Researcher: The target is a PTS sugar transporter from Bacillaceae, or possibly one domain of it: MRSKKTLIHAAVDINQTANQFKSSIVLVMDNKVVDAKSMLGLSNSVLTSDFFRLEIYGEDAEEAKKAMRDVFLSNGLPVEISNK

The starting minibinder is: SKEEIELRKRAEKALKKLERLKKKYGGELREFLEGIEYWILFVVSSSEEERERMPMEEFNLVLDLIIKYTDDKTVKKLIKIKDGDPEELKKLLQ

In silico complex, binder last:
């Protein structure tokens, strides 16, 4: 069962998934942009936000979008993936 | 390889310290410590090829933070990271 107290585990899963792809994968929030391939930045964002918007760019972006949506869903985190 | 052996030594040292800290602290901090343990175990169980795509610089900084400092100083820094202190995150990532 996933709960708020397992958010750092979710951050690890998300980070590992992001690092499988060559595409740029960033989390965009109100006042900051965080690289999903950076574990420290990601852990801070996951611990302090309930909503995530991803921007993904690169030659393998479509595969990355699917994988990122899946890892957020499997960790019970809502996500919006924008642009192409 | 010698880098693999060194990584495992540092990871074992960090895990031992984290186990000690988990006995001393509870609540959200204990959960954060358990997540860091998960991260360390995940990295150590990964192949060298997989690690080439991991944030190993950040991982090694966190290991050093756990190993290099006293228990109290380690905990104070981890609390600031857990709470999203932008000053502490910048200092660590520099």
């Amino acid at each position: 069962m996933r709960s708020k107290k397992t958010l750092i585990h979710a951050a690890v899963d998300i980070n590992q998934t992001a690092n499988q792809f060559k595409s740029s994968i960033v989390l965009v929030m109100d006042n900051k942009v965080v690289d999903a391939k950076s574990m420290l930045g990601l852990s801070n964002s996951v611990l302090t936000s309930d909503f995530f918007r991803l921007e993904i760019y690169g030659e393998d972006a479509e595969e990355a979008k699917k994988a990122m949506r899946d890892v957020f869903l499997s960790n019970g985190l809502p996500v919006e993936i924008s642009n192409k | 390889s010698k880098e693999e052996i060194e990584l495992r030594k540092r990871a074992e040292k960090a895990l031992k310290k984290l186990e000690r800290l988990k006995k001393k602290y509870g609540g959200e901090l204990r959960e954060f410590l358990e997540g860091i343990e998960y991260w360390i175990l995940f990295v150590v169980s990964s192949s060298e090829e997989e690690r080439e795509r991991m944030p190993m610089e950040e991982f090694n900084l966190v290991l050093d933070l756990i190993i290099k400092y006293t228990d109290d100083k380690t905990v104070k820094k981890l609390i600031k990271i857990k709470d999203g202190d932008p000053e502490e995150l910048k200092k660590l990532l520099q």

Modeller: All structures and binding effects here are predictions; none is measured.

Researcher: Binder F32 rests against target I8 and L47, and binder L89 against target L40. Is the F32->H + L89->F variant predicted to hold onto the target as well as before?

Modeller: No, far less well, so the starting sequence remains the working design. No reliable pose emerges. Polar histidine may suit that hydrophobic patch poorly, or phenylalanine may crowd its neighbours.

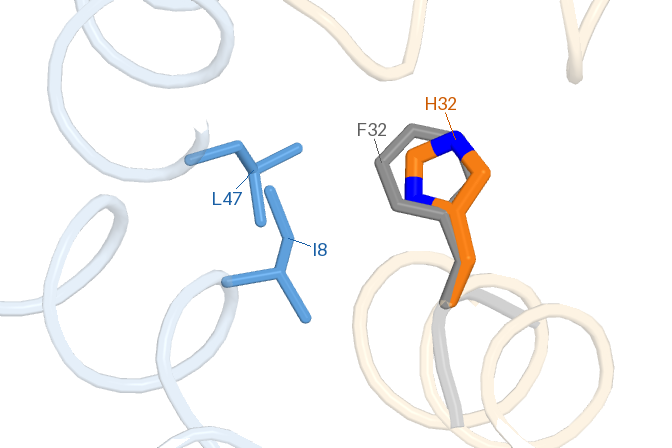
Binder F32->H beside target I8 and L47, with the old side chain gray, the new one orange and target residues blue. In every panel, a dashed line is a polar contact in that particular model; the text follows the consensus of the predictions, so the two can differ.

Researcher: Binder L92 also touches target L40. Would L92->F make a stronger or weaker candidate?

Modeller: Neither; predicted binding seems equivalent, and leucine stays. F92 finds no lasting contact, and the pose shifts. Binder F32 gains target L40 and N44, and binder E34 pairs with target K4, while binder Y38 and F42 lose their packing. These changes may cancel out.

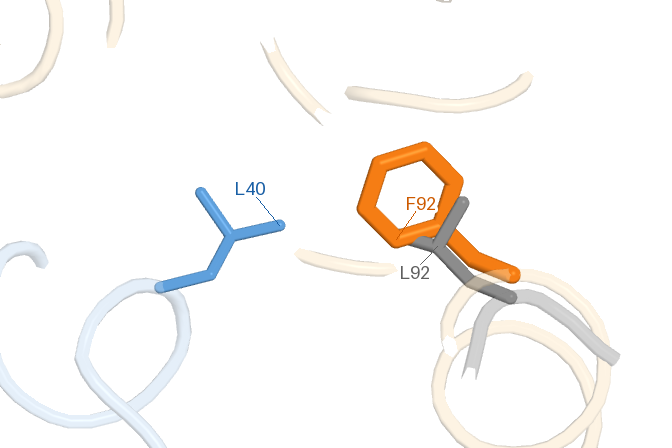
Binder L92->F with target L40.

Researcher: Binder E58 lies against target S38 and L40, hydrogen-bonding to S38 and the backbone of M39 and L40. With binder F32's hydrophobic contact also altered, does F32->Y + E58->Y show enhanced predicted affinity?

Modeller: No, greatly diminished, with no dependable pose. Tyrosine probably cannot reproduce the carboxylate's hydrogen bonds, though either mutation could be responsible.

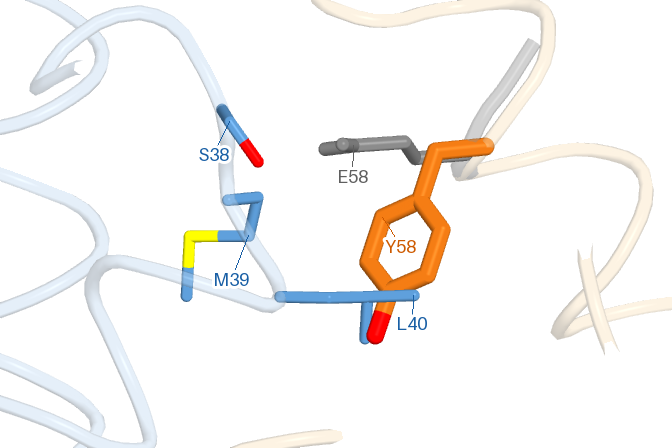
Binder E58->Y with target S38, M39 and L40.

Researcher: Along binder helix 2, F32 meets target I8 and L47, and F42 meets target Q16. Is F32->A + F42->L expected to hold on as well?

Modeller: No, much less well, and its placement is uncertain. Shrinking both aromatic side chains plausibly removes too much packing surface.

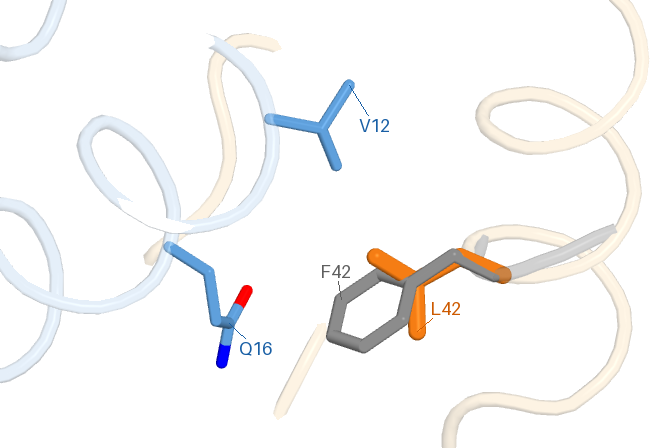
Binder F42->L with target V12 and Q16.

Researcher: K82, in binder helix 5, only grazes target L47. Would K82->F be a stronger or weaker candidate?

Modeller: Stronger, the prediction suggests, and it becomes the working design. In a shifted pose, F82 nestles against target I8, M39 and L40, and its backbone hydrogen-bonds to that of target N44. Binder R53 also bonds to target N19's backbone. The ring likely covers hydrophobic surface that suits a charged lysine poorly.

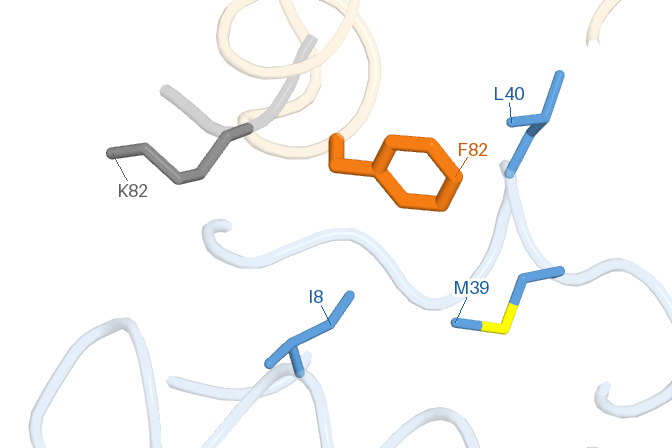
Binder K82->F with target I8, M39 and L40.

Researcher: F82->I + L89->G replaces that ring and a binder leucine now just brushing target L40. Is modelled affinity enhanced over the working design?

Modeller: No, diminished. I82 merely skims target L47. Binder P55 gains target N15, while binder R53 loses its bond to target N19. Isoleucine may lack the ring's reach, and glycine may loosen helix 6.

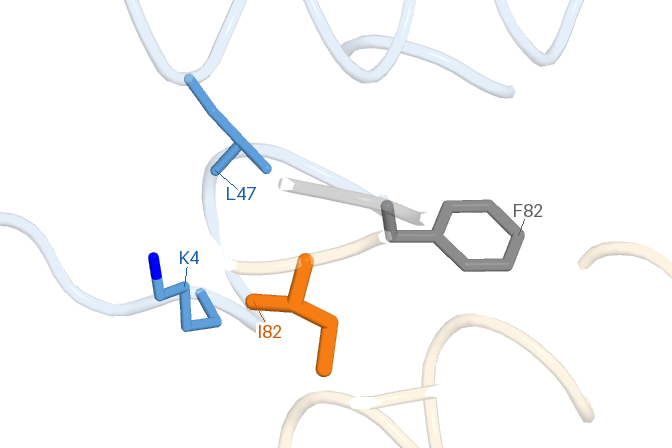
Binder F82->I with target K4 and L47.

Researcher: Binder E28 and V62 lightly touch target K5 and L40, respectively. Does E28->Q + V62->L hold on as well in the prediction?

Modeller: No, less well. Q28 brushes target M1 and K4, and L62 has no stable contact. Binder F42 gains target V12, but binder F82 loses target I8. That loss, or removing a negative charge near the target's lysines, might explain it.

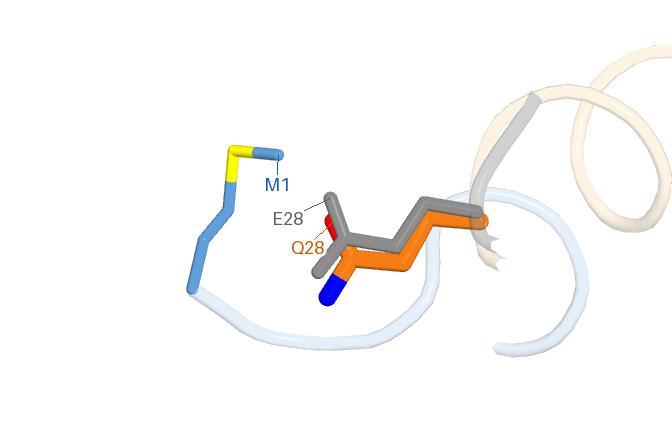
Binder E28->Q with target M1.

Researcher: Binder E58 hydrogen-bonds to target S38 and M39, and binder D83 forms a salt bridge with target K4. Would E58->L + D83->N be stronger or weaker?

Modeller: Much weaker by prediction, without a trustworthy pose. Leucine's side chain cannot hydrogen-bond and asparagine is uncharged, so both attachments may suffer.

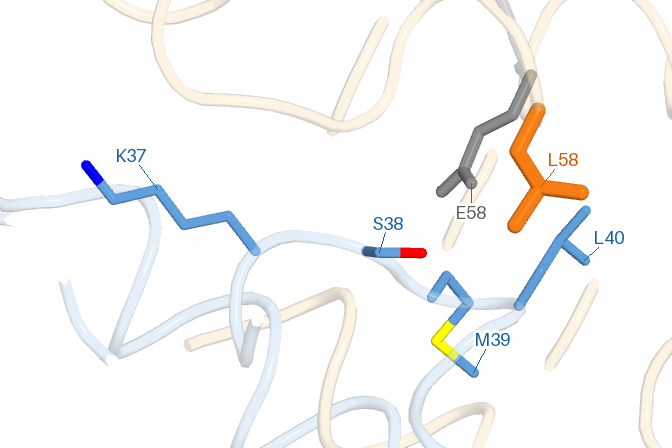
Binder E58->L with target K37, S38, M39 and L40.

Researcher: Binder W39 sits against target V12 and M39, and binder F82 against target I8, M39 and L40. Does W39->F + F82->Y enhance computed affinity?

Modeller: No, it falls sharply, and no clear pose emerges. The smaller ring at 39 could leave a gap, or the hydroxyl at 82 could disturb the hydrophobic packing.

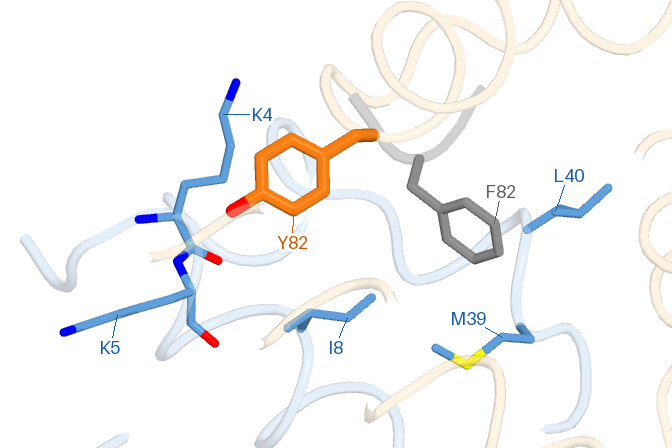
Binder F82->Y with target K4, K5, I8, M39 and L40.

Researcher: E58->M + D83->S again replaces the binder's acidic partners for target S38 and K4. Is it predicted to hold on as well?

Modeller: No, far less well, with no settled placement. Methionine has roughly glutamate's reach, hinting that length is not enough, although the lost salt bridge may also matter.

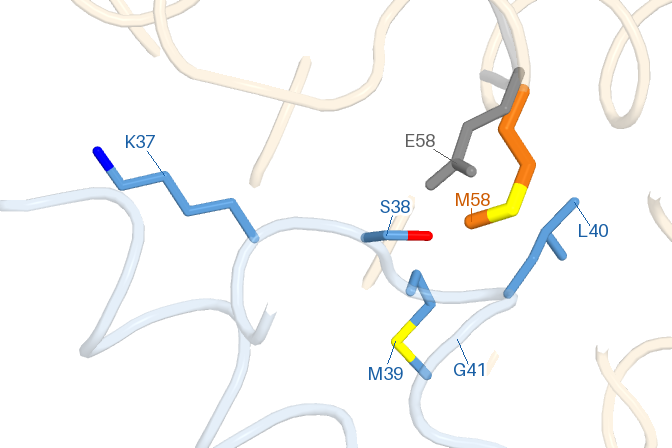
Binder E58->M with target K37 through G41.

Researcher: Would F82->Y alone, at the target's I8, M39 and L40 patch, be stronger or weaker?

Modeller: Far weaker in the prediction, again without a reliable pose. One added hydroxyl is enough, probably because it crowds the patch or is buried without a partner. The earlier pair therefore tells us little about W39->F.

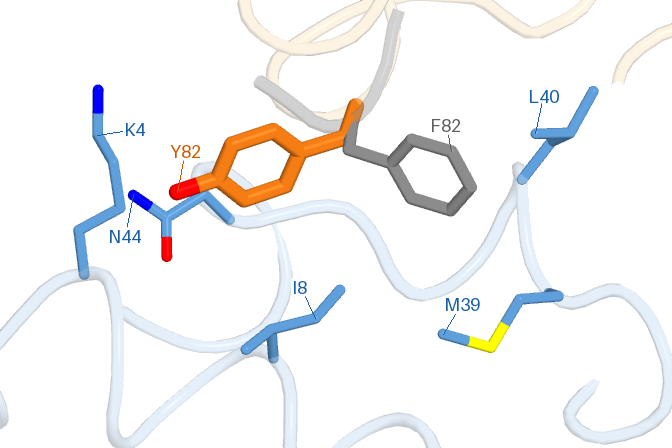
Binder F82->Y with target K4, I8, M39, L40 and N44.

Researcher: S46, in a binder loop, has no lasting target contact. Does S46->A enhance predicted affinity?

Modeller: No, it is comparable, and serine stays. Alanine also sits clear of the target. Binder R53 loses its bond to target N19, suggesting that bond matters little.

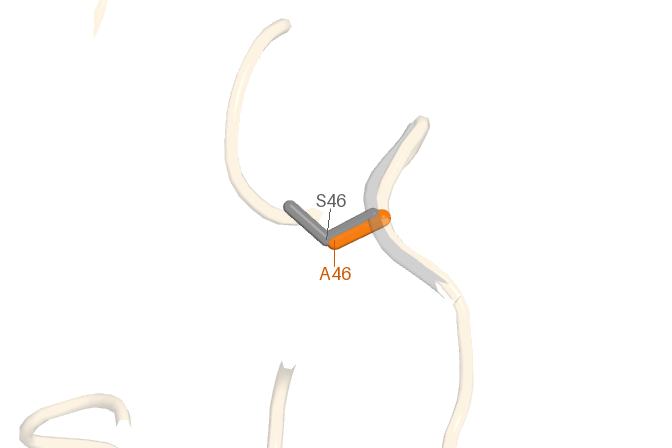
Binder S46->A, with no target residue near enough to draw.

Researcher: Binder R53 bonds to the backbone of target N19 and F21 and leans on target F21 and K22, near the target's like-charged K37. Binder I81 grazes target L40. Is R53->K + I81->F expected to hold on as well?

Modeller: No, less well. K53 only brushes target N19, and F81 settles on target L40 as binder F82 loses it. Lysine may not replace arginine's broad bonding group, or the adjacent rings may compete.

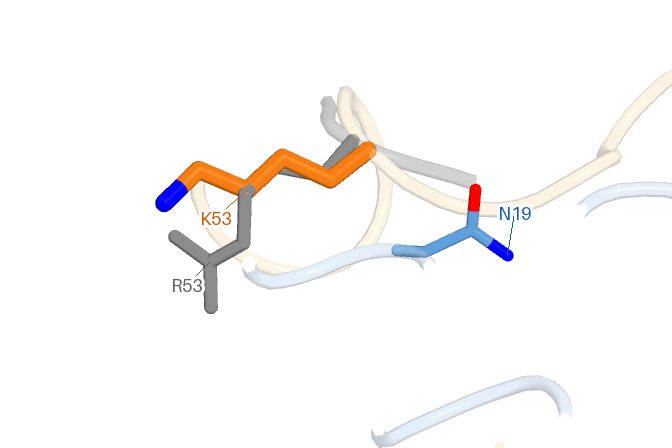
Binder R53->K with target N19.

Researcher: Binder G35 skims target I8, H9 and V12, and binder E49 skims target K22. Would G35->E + E49->F be stronger or weaker?

Modeller: Predicted binding is much weaker, and the pose is unresolved. Glycine may let helix 2 approach where a side chain cannot fit, but E49->F could contribute too.

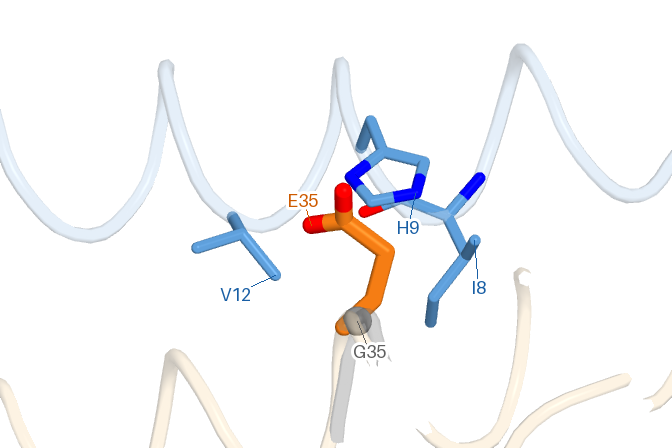
Binder G35->E with target I8, H9 and V12.

Researcher: Binder loop residue S47 makes no consistent target contact. Does S47->D enhance modelled affinity?

Modeller: No, it is comparable, and the mutation is not kept. Aspartate finds no steady partner either, so its charge probably stays in solvent.

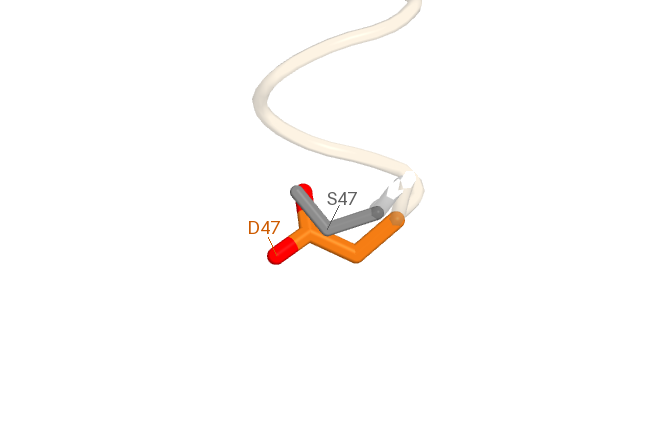
Binder S47->D, with no target residue near enough to draw.

Researcher: Binder Y38 lies against target H9 and V12, while binder loop residue T70 has no stable contact. Does Y38->R + T70->G hold on as well in the prediction?

Modeller: Yes, and far better, making it the working design. R38 keeps the packing against target V12, hydrogen-bonds to target H9 and forms a salt bridge with target D13. G70 stays out of contact, and binder R53 loses its bond to target N19. Arginine's nonpolar stem and charged tip plausibly suit this mixed surface, though glycine may also help by relaxing the loop.

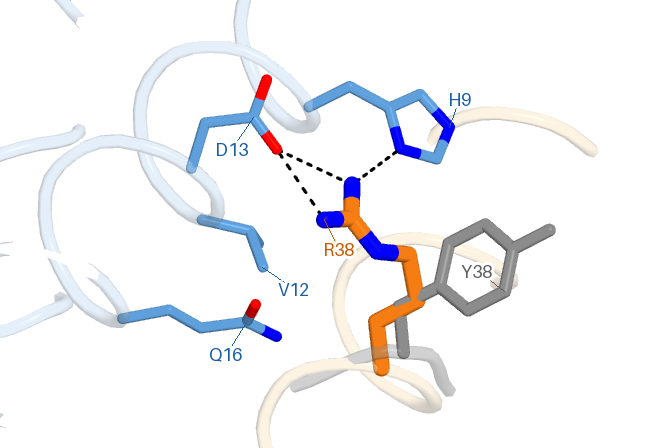
Binder Y38->R with target H9, V12, D13 and Q16.

Researcher: Binder E58 now bonds to target S38 and the backbone of target M39 and L40. Would E58->S be stronger or weaker?

Modeller: Far weaker, as modelled. Serine still touches target L40, but the hydrogen bonds vanish, as does binder E28's contact with target S3. This lone mutation suggests that glutamate's reach and carboxylate together anchor the binder, consistent with the earlier replacements.

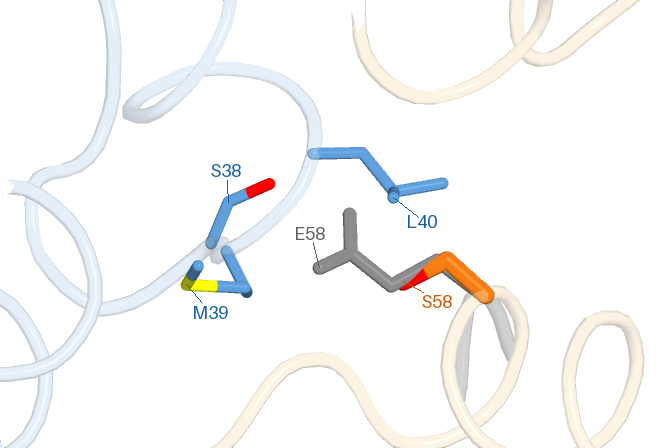
Binder E58->S with target S38, M39 and L40.

Researcher: E34, in binder helix 2, just reaches target H9. Does E34->M enhance computed affinity?

Modeller: No, it is comparable, so glutamate stays. Methionine touches target H9 just as lightly, suggesting a peripheral position. Binder D83 gains a backbone hydrogen bond with target N44, while binder E28 loses target S3.

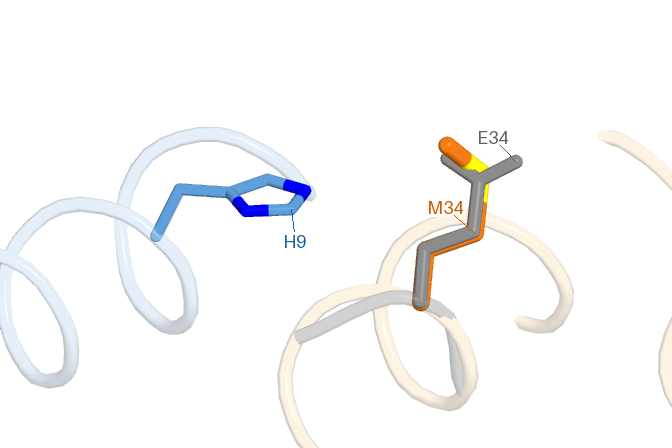
Binder E34->M with target H9.

Researcher: Binder loop residue M54 rests on target N19, and binder E58 bonds to target S38, M39 and L40. Is M54->H + E58->K predicted to hold on as well?

Modeller: No, far less well, with no dependable pose. Lysine's positive tip cannot accept hydrogen bonds from backbone amides, a likely cause, though histidine's share is unknown.

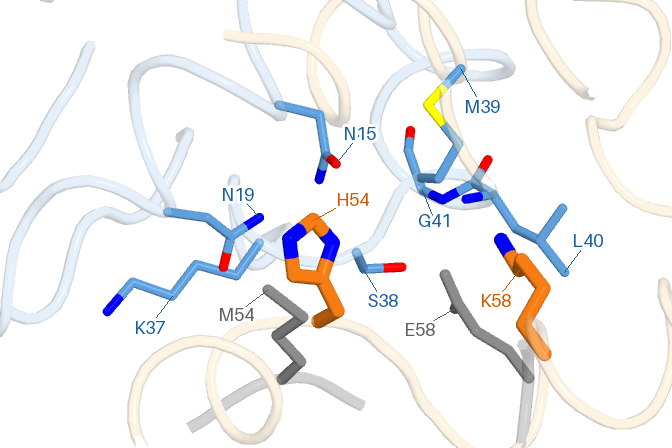
Binder M54->H + E58->K with target N15, N19 and K37 through G41.

Researcher: Which design comes out best overall?

Modeller: The one carrying Y38->R + T70->G + K82->F, predicted to bind far better than the start, with a confidently modelled interface: SKEEIELRKRAEKALKKLERLKKKYGGELREFLEGIERWILFVVSSSEEERERMPMEEFNLVLDLIIKYGDDKTVKKLIKIFDGDPEELKKLLQ

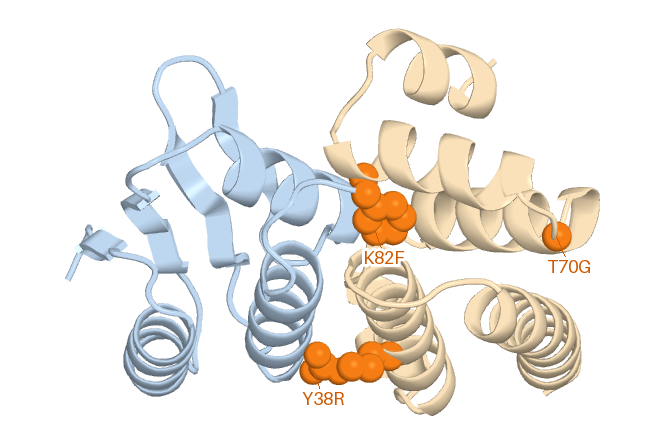
The final complex, with the target pale blue, the binder pale orange and side chains that differ from the start as orange spheres.

Researcher: What does this target want from a binder?

Modeller: The predictions favor glutamate at binder position 58, bonding to target S38 and the M39 and L40 backbone, and phenylalanine at 82, covering target I8, M39, L40 and S43. Single mutations support both. They also favor arginine at 38, facing target H9, V12 and D13, though that evidence comes paired with glycine at 70.

Paired mutations more tentatively support keeping the binder's aromatic F32, W39 and F42, its small G35 and its R53. Avoid replacing binder E58 or putting tyrosine or lysine at 82, and expect little from the substitutions tried at binder positions 34, 46, 47 and 92.